Scientist: The target is a bacterial RNA methyltransferase, possibly just one domain of it: MSYDESLASRVREILSSVAGFSEKKMFGGLCFLIHGNMCCGVLQDELVLRLDPKRAQALLSGPHTRPMDFTGRPMKGFVFVEAGGLATDRQLRDRVSMAREFAQSLPRKTGNKLPPRRSTTPPTKRRRA

The starting antibody Fv, numbered sequentially along each chain, is: VH: QVQLQESGAEVMKPGASVKISCKATGYSFEFTLDEWVKQRPGHGLEWIGEIIPFVGDPYYNEKFKGKATFTADTSSNTAYMQLSSLTSEDSAVYYCARLTLKGEYWGQGTTLTVSS VL: DIELTQSPATLSVTPGDSVSLSCRASQSVGSELHWYQQKSHESPRLLIKYVSESMSGIPSRFSGSGSGTDFTLSINSVETEDFGMYFCQQSDDEPLTFGGGTKLEIK

Colleague: All structures and binding effects here are inferred by computation, not measured.

Scientist: What happens in the first round, with heavy p.Phe54Val and light p.Glu32Asp?

Colleague: Predicted binding is about unchanged, so the starting design remains the incumbent. In CDR-H2, the smaller Val54 still meets target Met26 and Met38 and adds Cys31, suggesting that this hydrophobic patch can do without a ring. In CDR-L1, Glu32 only grazes target Pro74 and Arg127, so little is lost when the shorter Asp makes no lasting contact.

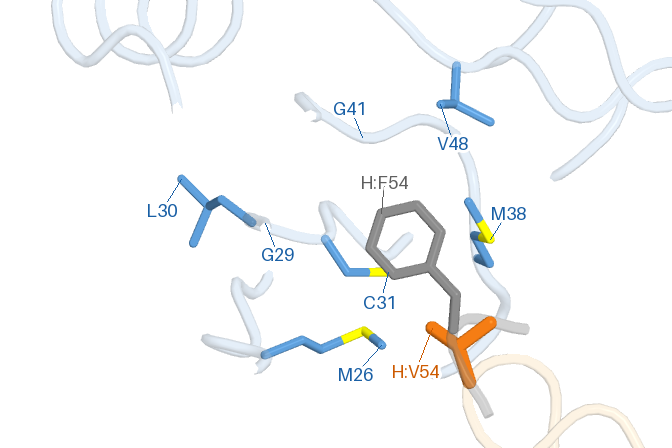
Heavy p.Phe54Val near target Met26, Cys31 and Met38, with the old side chain gray, the new one orange and target residues blue. Here and below, any dashes link polar atoms that lie close in one sampled model; the text counts only contacts that most of the models share.

Scientist: What about heavy p.Pro58Val with light p.Ser31Thr?

Colleague: The pair is about as likely to bind, by the model, and is not kept. Position 58 in CDR-H2 loses its backbone hydrogen bond to target Thr121, apparently at little cost. Neither residue at light 31, in CDR-L1, holds a steady contact.

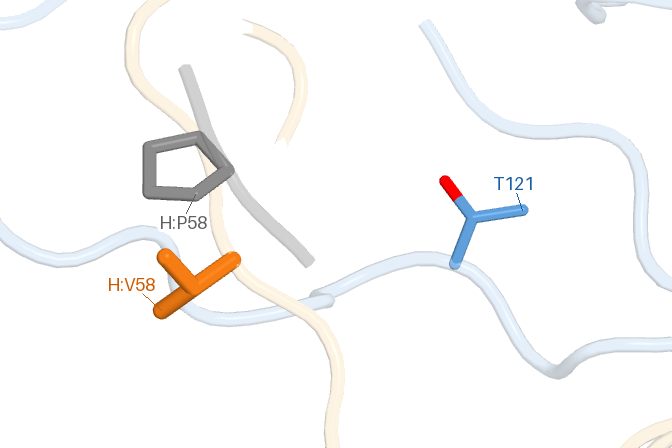
Heavy p.Pro58Val beside target Thr121.

Scientist: And heavy p.Gly56Asp with heavy p.Leu101Phe?

Colleague: They are predicted to strengthen binding, giving a new incumbent. In CDR-H2, Asp56 bonds through its backbone to target Lys109, where Gly had no steady partner. In CDR-H3, Phe101 keeps Leu's contacts with target Phe70 and Phe80 and also reaches Met68, plausibly filling that greasy surface better. The pose shifts, and the backbones of heavy Thr100 and Gly103 bond to target Thr71. Either mutation could be responsible.

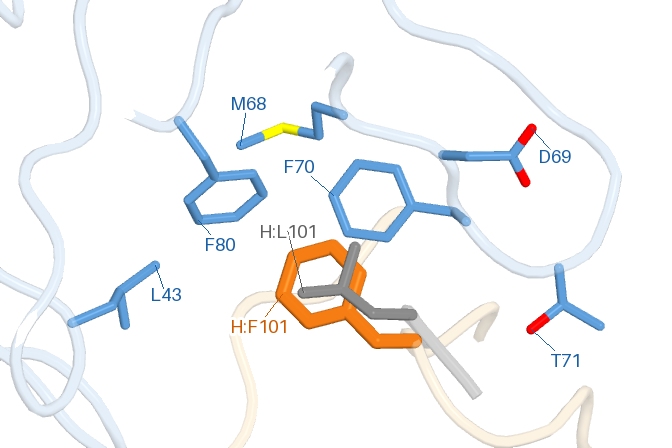
Heavy p.Leu101Phe among target Met68, Phe70 and Phe80.

Scientist: How do heavy p.Glu30Asp and p.Val55Ile fare?

Colleague: They leave predicted binding much the same, and the incumbent stays. Asp30 in CDR-H1 turns a glancing contact with target Phe27 into packing on Met26 and Phe27, with hydrogen bonds to the Phe27 and Gly28 backbone. Ile55 in CDR-H2 adds target Met38, Arg50 and Phe78. However, the pose moves and heavy Phe54 leaves target Lys24 and Met26, which may offset those gains.

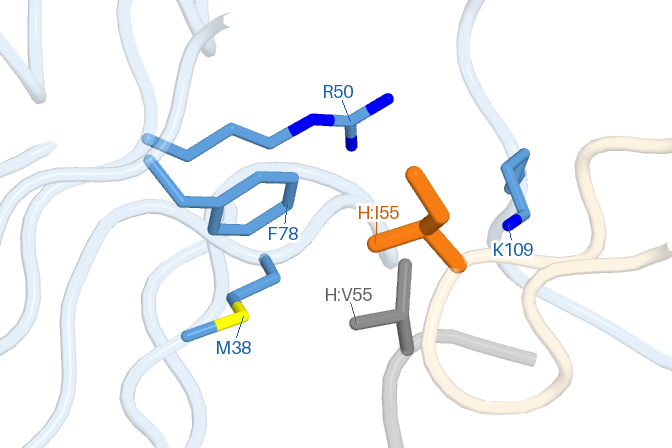
Heavy p.Val55Ile near target Met38, Arg50 and Phe78.

Scientist: What does heavy p.Asp57Glu do?

Colleague: It is predicted to weaken binding and is dropped. The longer acid in CDR-H2 keeps the salt bridge to target Arg50 and exchanges Arg128 for Lys109. Meanwhile, the bonds from heavy Thr100 and Gly103 to target Thr71 disappear, so the cost may lie across the interface.

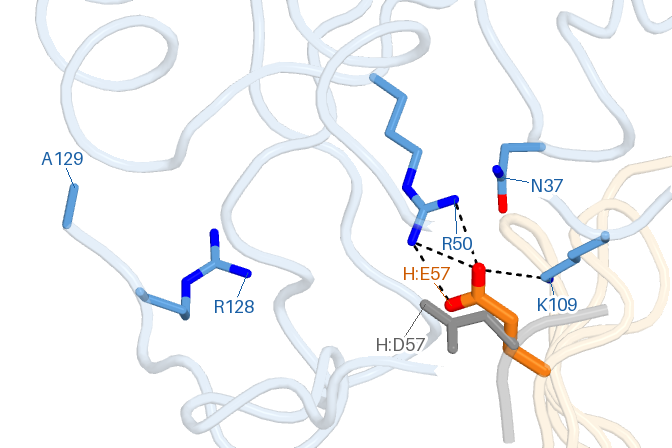
Heavy p.Asp57Glu with target Arg50, Lys109 and Arg128.

Scientist: And heavy p.Asp56Tyr?

Colleague: That design is far less likely to bind, by the model, so Asp56 stays. Tyr loses the backbone bond to target Lys109 and finds no replacement. The binder shifts, and CDR-H3 again loses those Thr71 bonds. A small acid probably suits this spot beside a lysine better than a bulky ring does.

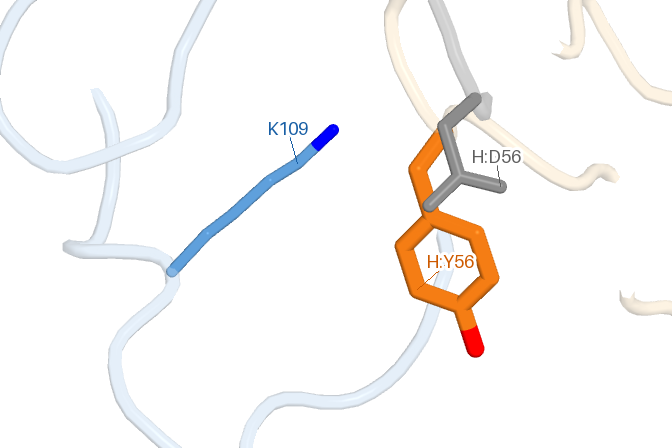
Heavy p.Asp56Tyr beside target Lys109.

Scientist: What comes of heavy p.Leu33Met and p.Asp57Trp with light p.Glu32Gln and p.Glu94Tyr?

Colleague: The set is predicted to weaken binding sharply and is discarded. No reliable binding arrangement emerges, so the new contacts are unknown. In the incumbent, Leu33 in CDR-H1 lies against target Phe70, Arg73 and Met75, while light Glu32 skims Pro74. Heavy Asp57 pairs with target Arg50 and Arg128, and Glu94 in CDR-L3 with Arg73. Removing acids from a basic surface may hurt, but no single mutation can be blamed.

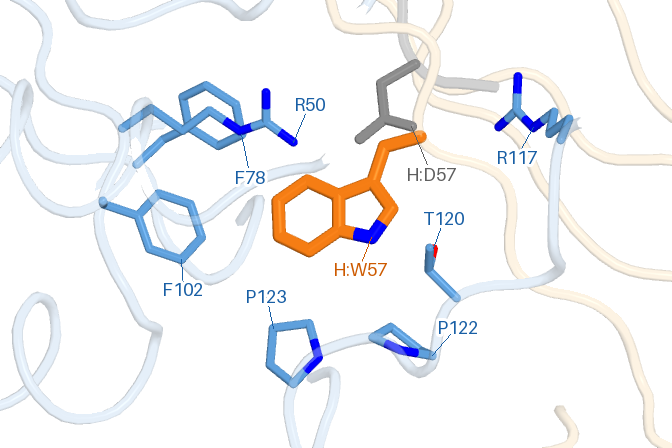
Heavy p.Asp57Trp with target Arg50 and Phe78.

Scientist: What about light p.Glu94Asn alone?

Colleague: By the model, it is less likely to bind, and Glu94 is retained. Neutral Asn gives up the salt bridge to target Arg73 and has no steady partner. The pose shifts and the Thr71 bonds from heavy Thr100 and Gly103 go, suggesting that the charge helps seat this incumbent.

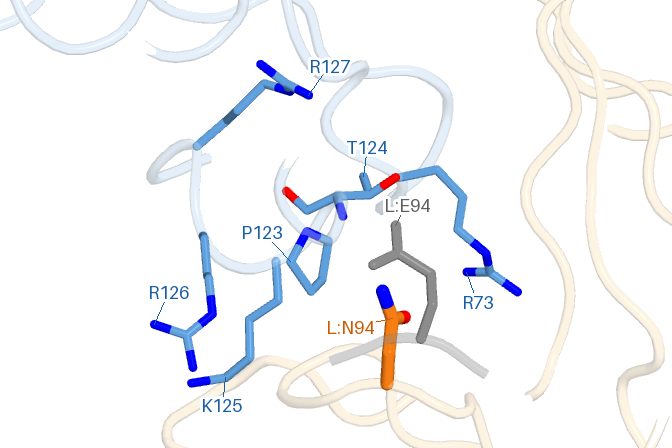
Light p.Glu94Asn near target Arg73 and Arg126.

Scientist: How about heavy p.Phe54Leu and p.Asp56Ser with light p.Asp93Glu and p.Glu94Tyr?

Colleague: Binding is predicted to weaken greatly, and none is kept. The complex is too uncertain to read. The mutations replace heavy Phe54 against target Lys24 and Met26, heavy Asp56 at Lys109, light Glu94 at Arg73, and its neighbour Asp93, which only brushes Thr124. Since positions 56 and 94 each suffer when mutated alone, they are plausible suspects.

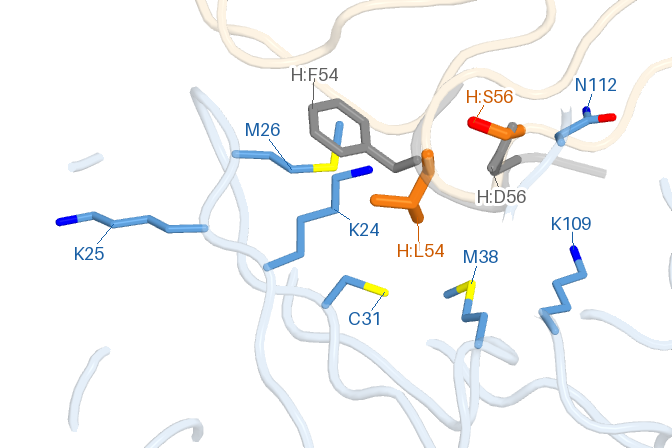
Heavy p.Phe54Leu and p.Asp56Ser near target Lys24, Met26 and Lys109.

Scientist: And heavy p.Ile51Phe and p.Ile52Phe with light p.Ser91Tyr and p.Glu94Thr?

Colleague: These are predicted to weaken binding, so the incumbent stands. In CDR-H2, position 51 stays out of contact, and Phe52 meets the same target Met75 and Phe78 as Ile. In CDR-L3, Tyr91 trades a hydrogen bond to the target Gly72 backbone for packing against Arg73, while Thr94 trades the Arg73 salt bridge for contact with Pro123. The new packing may not repay the lost polar bonds.

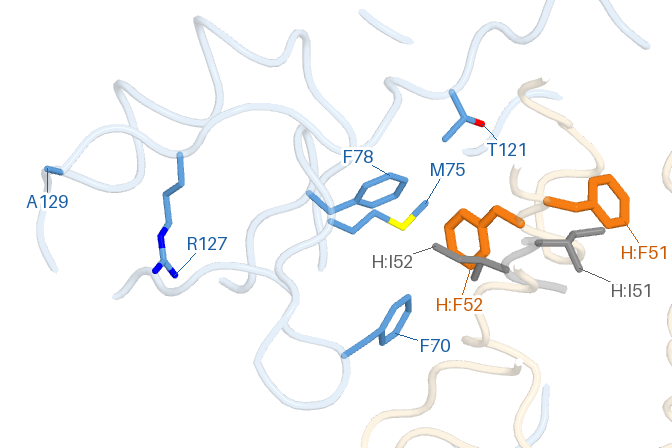
Heavy p.Ile52Phe and p.Ile51Phe with target Phe70, Met75 and Phe78.

Scientist: What happens with heavy p.Asp56Ala and p.Phe101Leu?

Colleague: The result is less likely to bind, by the model, and is set aside. Ala56 merely grazes target Lys109, and Leu101 keeps Phe70 but loses Met68 and Phe80. As the pose moves, heavy Glu50 and light Glu94 lose their bridges to target Arg73. This supports the Asp56 and Phe101 pair without separating their effects.

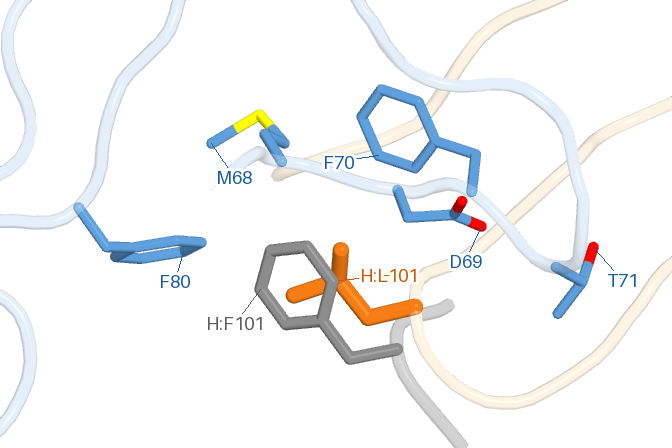
Heavy p.Phe101Leu with target Met68, Phe70 and Phe80.

Scientist: And heavy p.Phe29Asn with p.Val55Ile?

Colleague: Together they are predicted to strengthen binding greatly and become the incumbent. Position 29 in CDR-H1 only brushes target Phe27, before and after. Ile55 keeps the backbone bond to target Lys109 and adds hydrophobic contact with Met38. Heavy Glu50 switches from target Arg73 to Arg126, and light Glu94 loses its Arg73 bridge, so that bridge is not always needed. Ile55 also features in the neutral fourth round, and the contacts don't explain so large a gain.

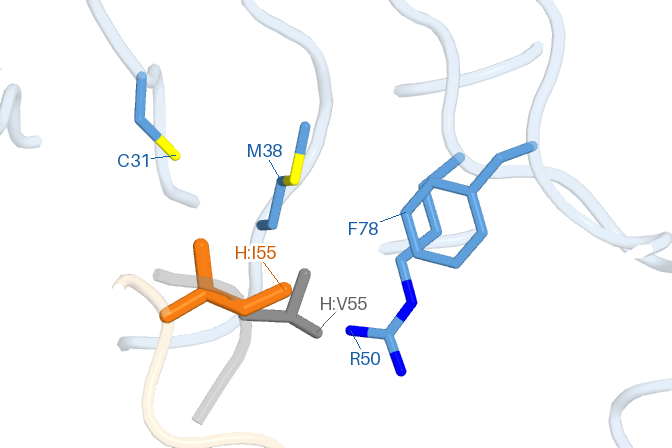
Heavy p.Val55Ile near target Cys31, Met38 and Phe78.

Scientist: What about heavy p.Glu30Asp, p.Phe31Trp, p.Thr32Tyr and p.Asp57Glu?

Colleague: This design is more likely to bind, by the model, and takes over as incumbent. In CDR-H1, Asp30 gains contact with target Met26 and Phe27 and bonds to the Phe27 backbone. Trp31 keeps Phe's contacts with target Met26, Met38, Met68 and Phe70, extends to Cys31, Leu43 and Val48, and bonds to the Gly28 backbone. A broad ring with a hydrogen-bond donor seems well suited here. Tyr32, like Thr, only skims target Phe70, while Glu57 keeps Arg50 and swaps Arg126 for Lys109. Glu57 is unfavorable alone in the fifth round, so it may just be carried along.

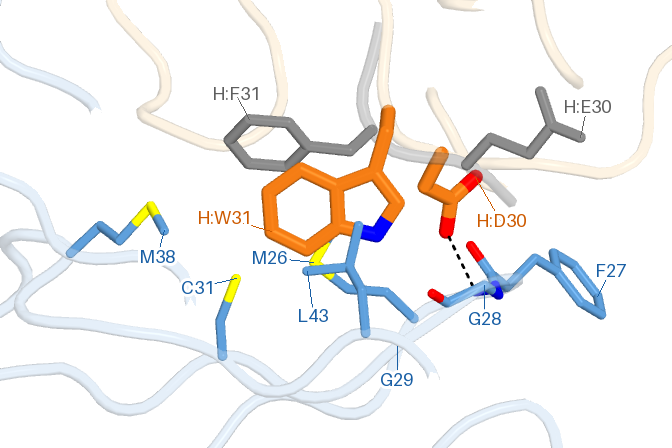
Heavy p.Phe31Trp and p.Glu30Asp among target Met26, Phe27, Gly28, Met38 and Leu43.

Scientist: How do heavy p.Phe101Leu and light p.Glu94Gln compare?

Colleague: They are predicted to weaken binding, and neither is adopted. Leu101 holds target Phe70 and Phe80 but no longer reaches Leu43 or Met68. Gln94 leaves target Arg126 for Pro122, Lys125 and a hydrogen bond to Thr124. Heavy Glu50 also loses its bridge to target Arg73. The smaller side chain at 101 and the lost charge at 94 could both contribute.

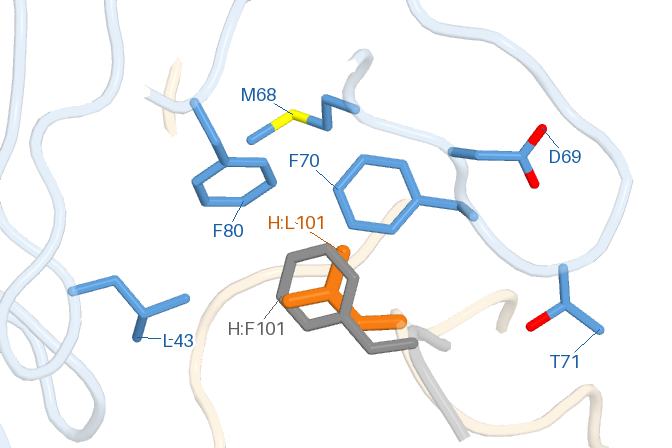
Heavy p.Phe101Leu with target Leu43, Met68, Phe70 and Phe80.

Scientist: And heavy p.Leu33Trp with p.Thr100Asn?

Colleague: The model makes this pair much less likely to bind, so the incumbent holds. Trp33 keeps target Phe70 but exchanges Arg73 for Met75. Asn100 in CDR-H3 loses Thr's backbone bonds to target Thr71. The pose shifts, and heavy Asp30 loses its hold on target Met26 and the Phe27 backbone. The large ring may displace both loops, though neither mutation is tested alone.

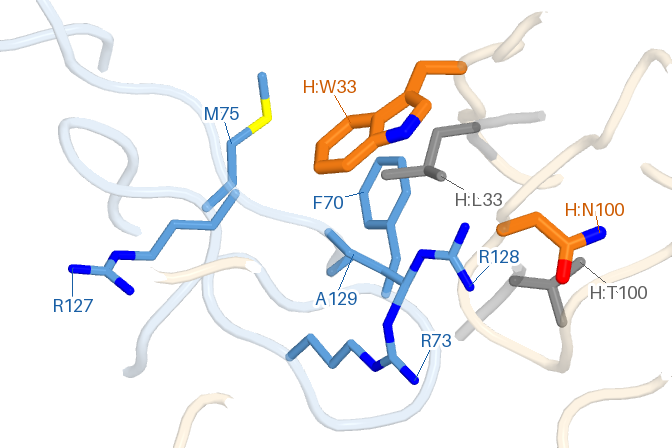
Heavy p.Leu33Trp and p.Thr100Asn near target Phe70, Arg73 and Met75.

Scientist: What does heavy p.Thr100Asp do?

Colleague: It is predicted to strengthen binding and becomes the incumbent. Asp100 makes the same backbone bonds to target Thr71 as Thr, while heavy Trp31 moves its hydrogen bond from target Gly28 to Phe27. Extra negative charge may suit this basic target, but the contacts don't explain the gain.

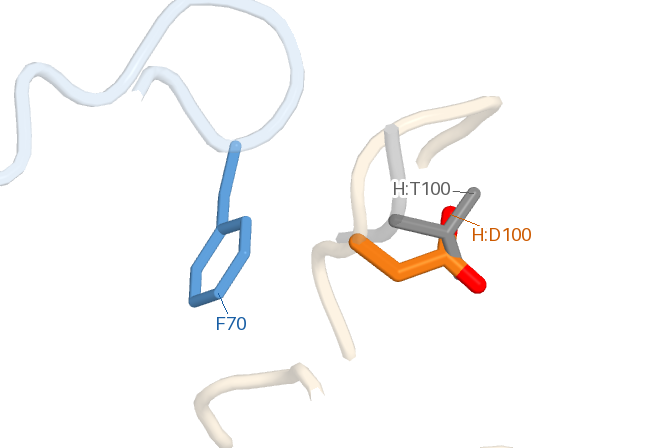
Heavy p.Thr100Asp near target Phe70.

Scientist: Which design is best overall?

Colleague: That one, which is far more likely to bind than the start, by the model, and has a confidently predicted interface. It carries heavy Asn29, Asp30, Trp31, Tyr32, Ile55, Asp56, Glu57, Asp100 and Phe101, with the light chain unchanged: VH: QVQLQESGAEVMKPGASVKISCKATGYSNDWYLDEWVKQRPGHGLEWIGEIIPFIDEPYYNEKFKGKATFTADTSSNTAYMQLSSLTSEDSAVYYCARLDFKGEYWGQGTTLTVSS VL: DIELTQSPATLSVTPGDSVSLSCRASQSVGSELHWYQQKSHESPRLLIKYVSESMSGIPSRFSGSGSGTDFTLSINSVETEDFGMYFCQQSDDEPLTFGGGTKLEIK

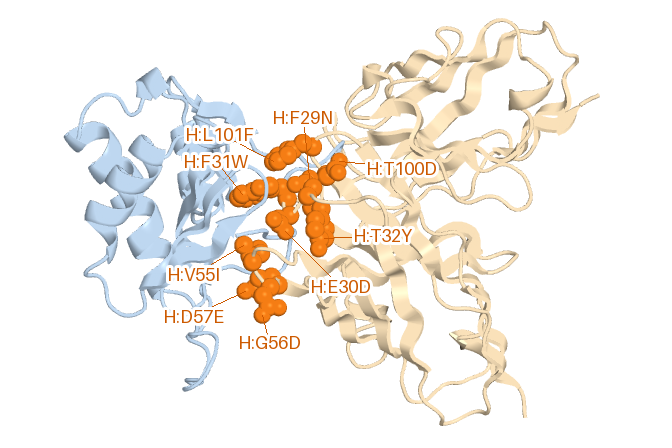
The whole final complex, with the target pale blue, the binder pale orange and side chains that differ from the start as orange spheres.

Scientist: So what does this target want from a binder?

Colleague: The predictions favor hydrophobic cover for target Met26, Met38, Leu43, Met68, Phe70, Phe78 and Phe80. That means large aromatics at heavy 31 and 101, with Phe or Val at 54 and Ile at 55, although these preferences come from combined mutations.

They also favor acids facing the basic residues: heavy Glu35 and Glu50 at target Arg73, and heavy Asp56 and an acid at 57 near Lys109 and Arg50. Heavy Asp30 bonds to the target Phe27 backbone. The target loop from Asp69 to Arg73 is held by the backbones of heavy Asp100 and Gly103, by heavy Leu33 and Leu99, and by light His34, Lys49 and Tyr50.

The predictions argue against replacing heavy Asp56, especially with a bulky ring, and against neutralizing light Glu94. They also disfavor combinations that shrink heavy Phe101, enlarge heavy Leu33 or pull CDR-H3 away from target Thr71.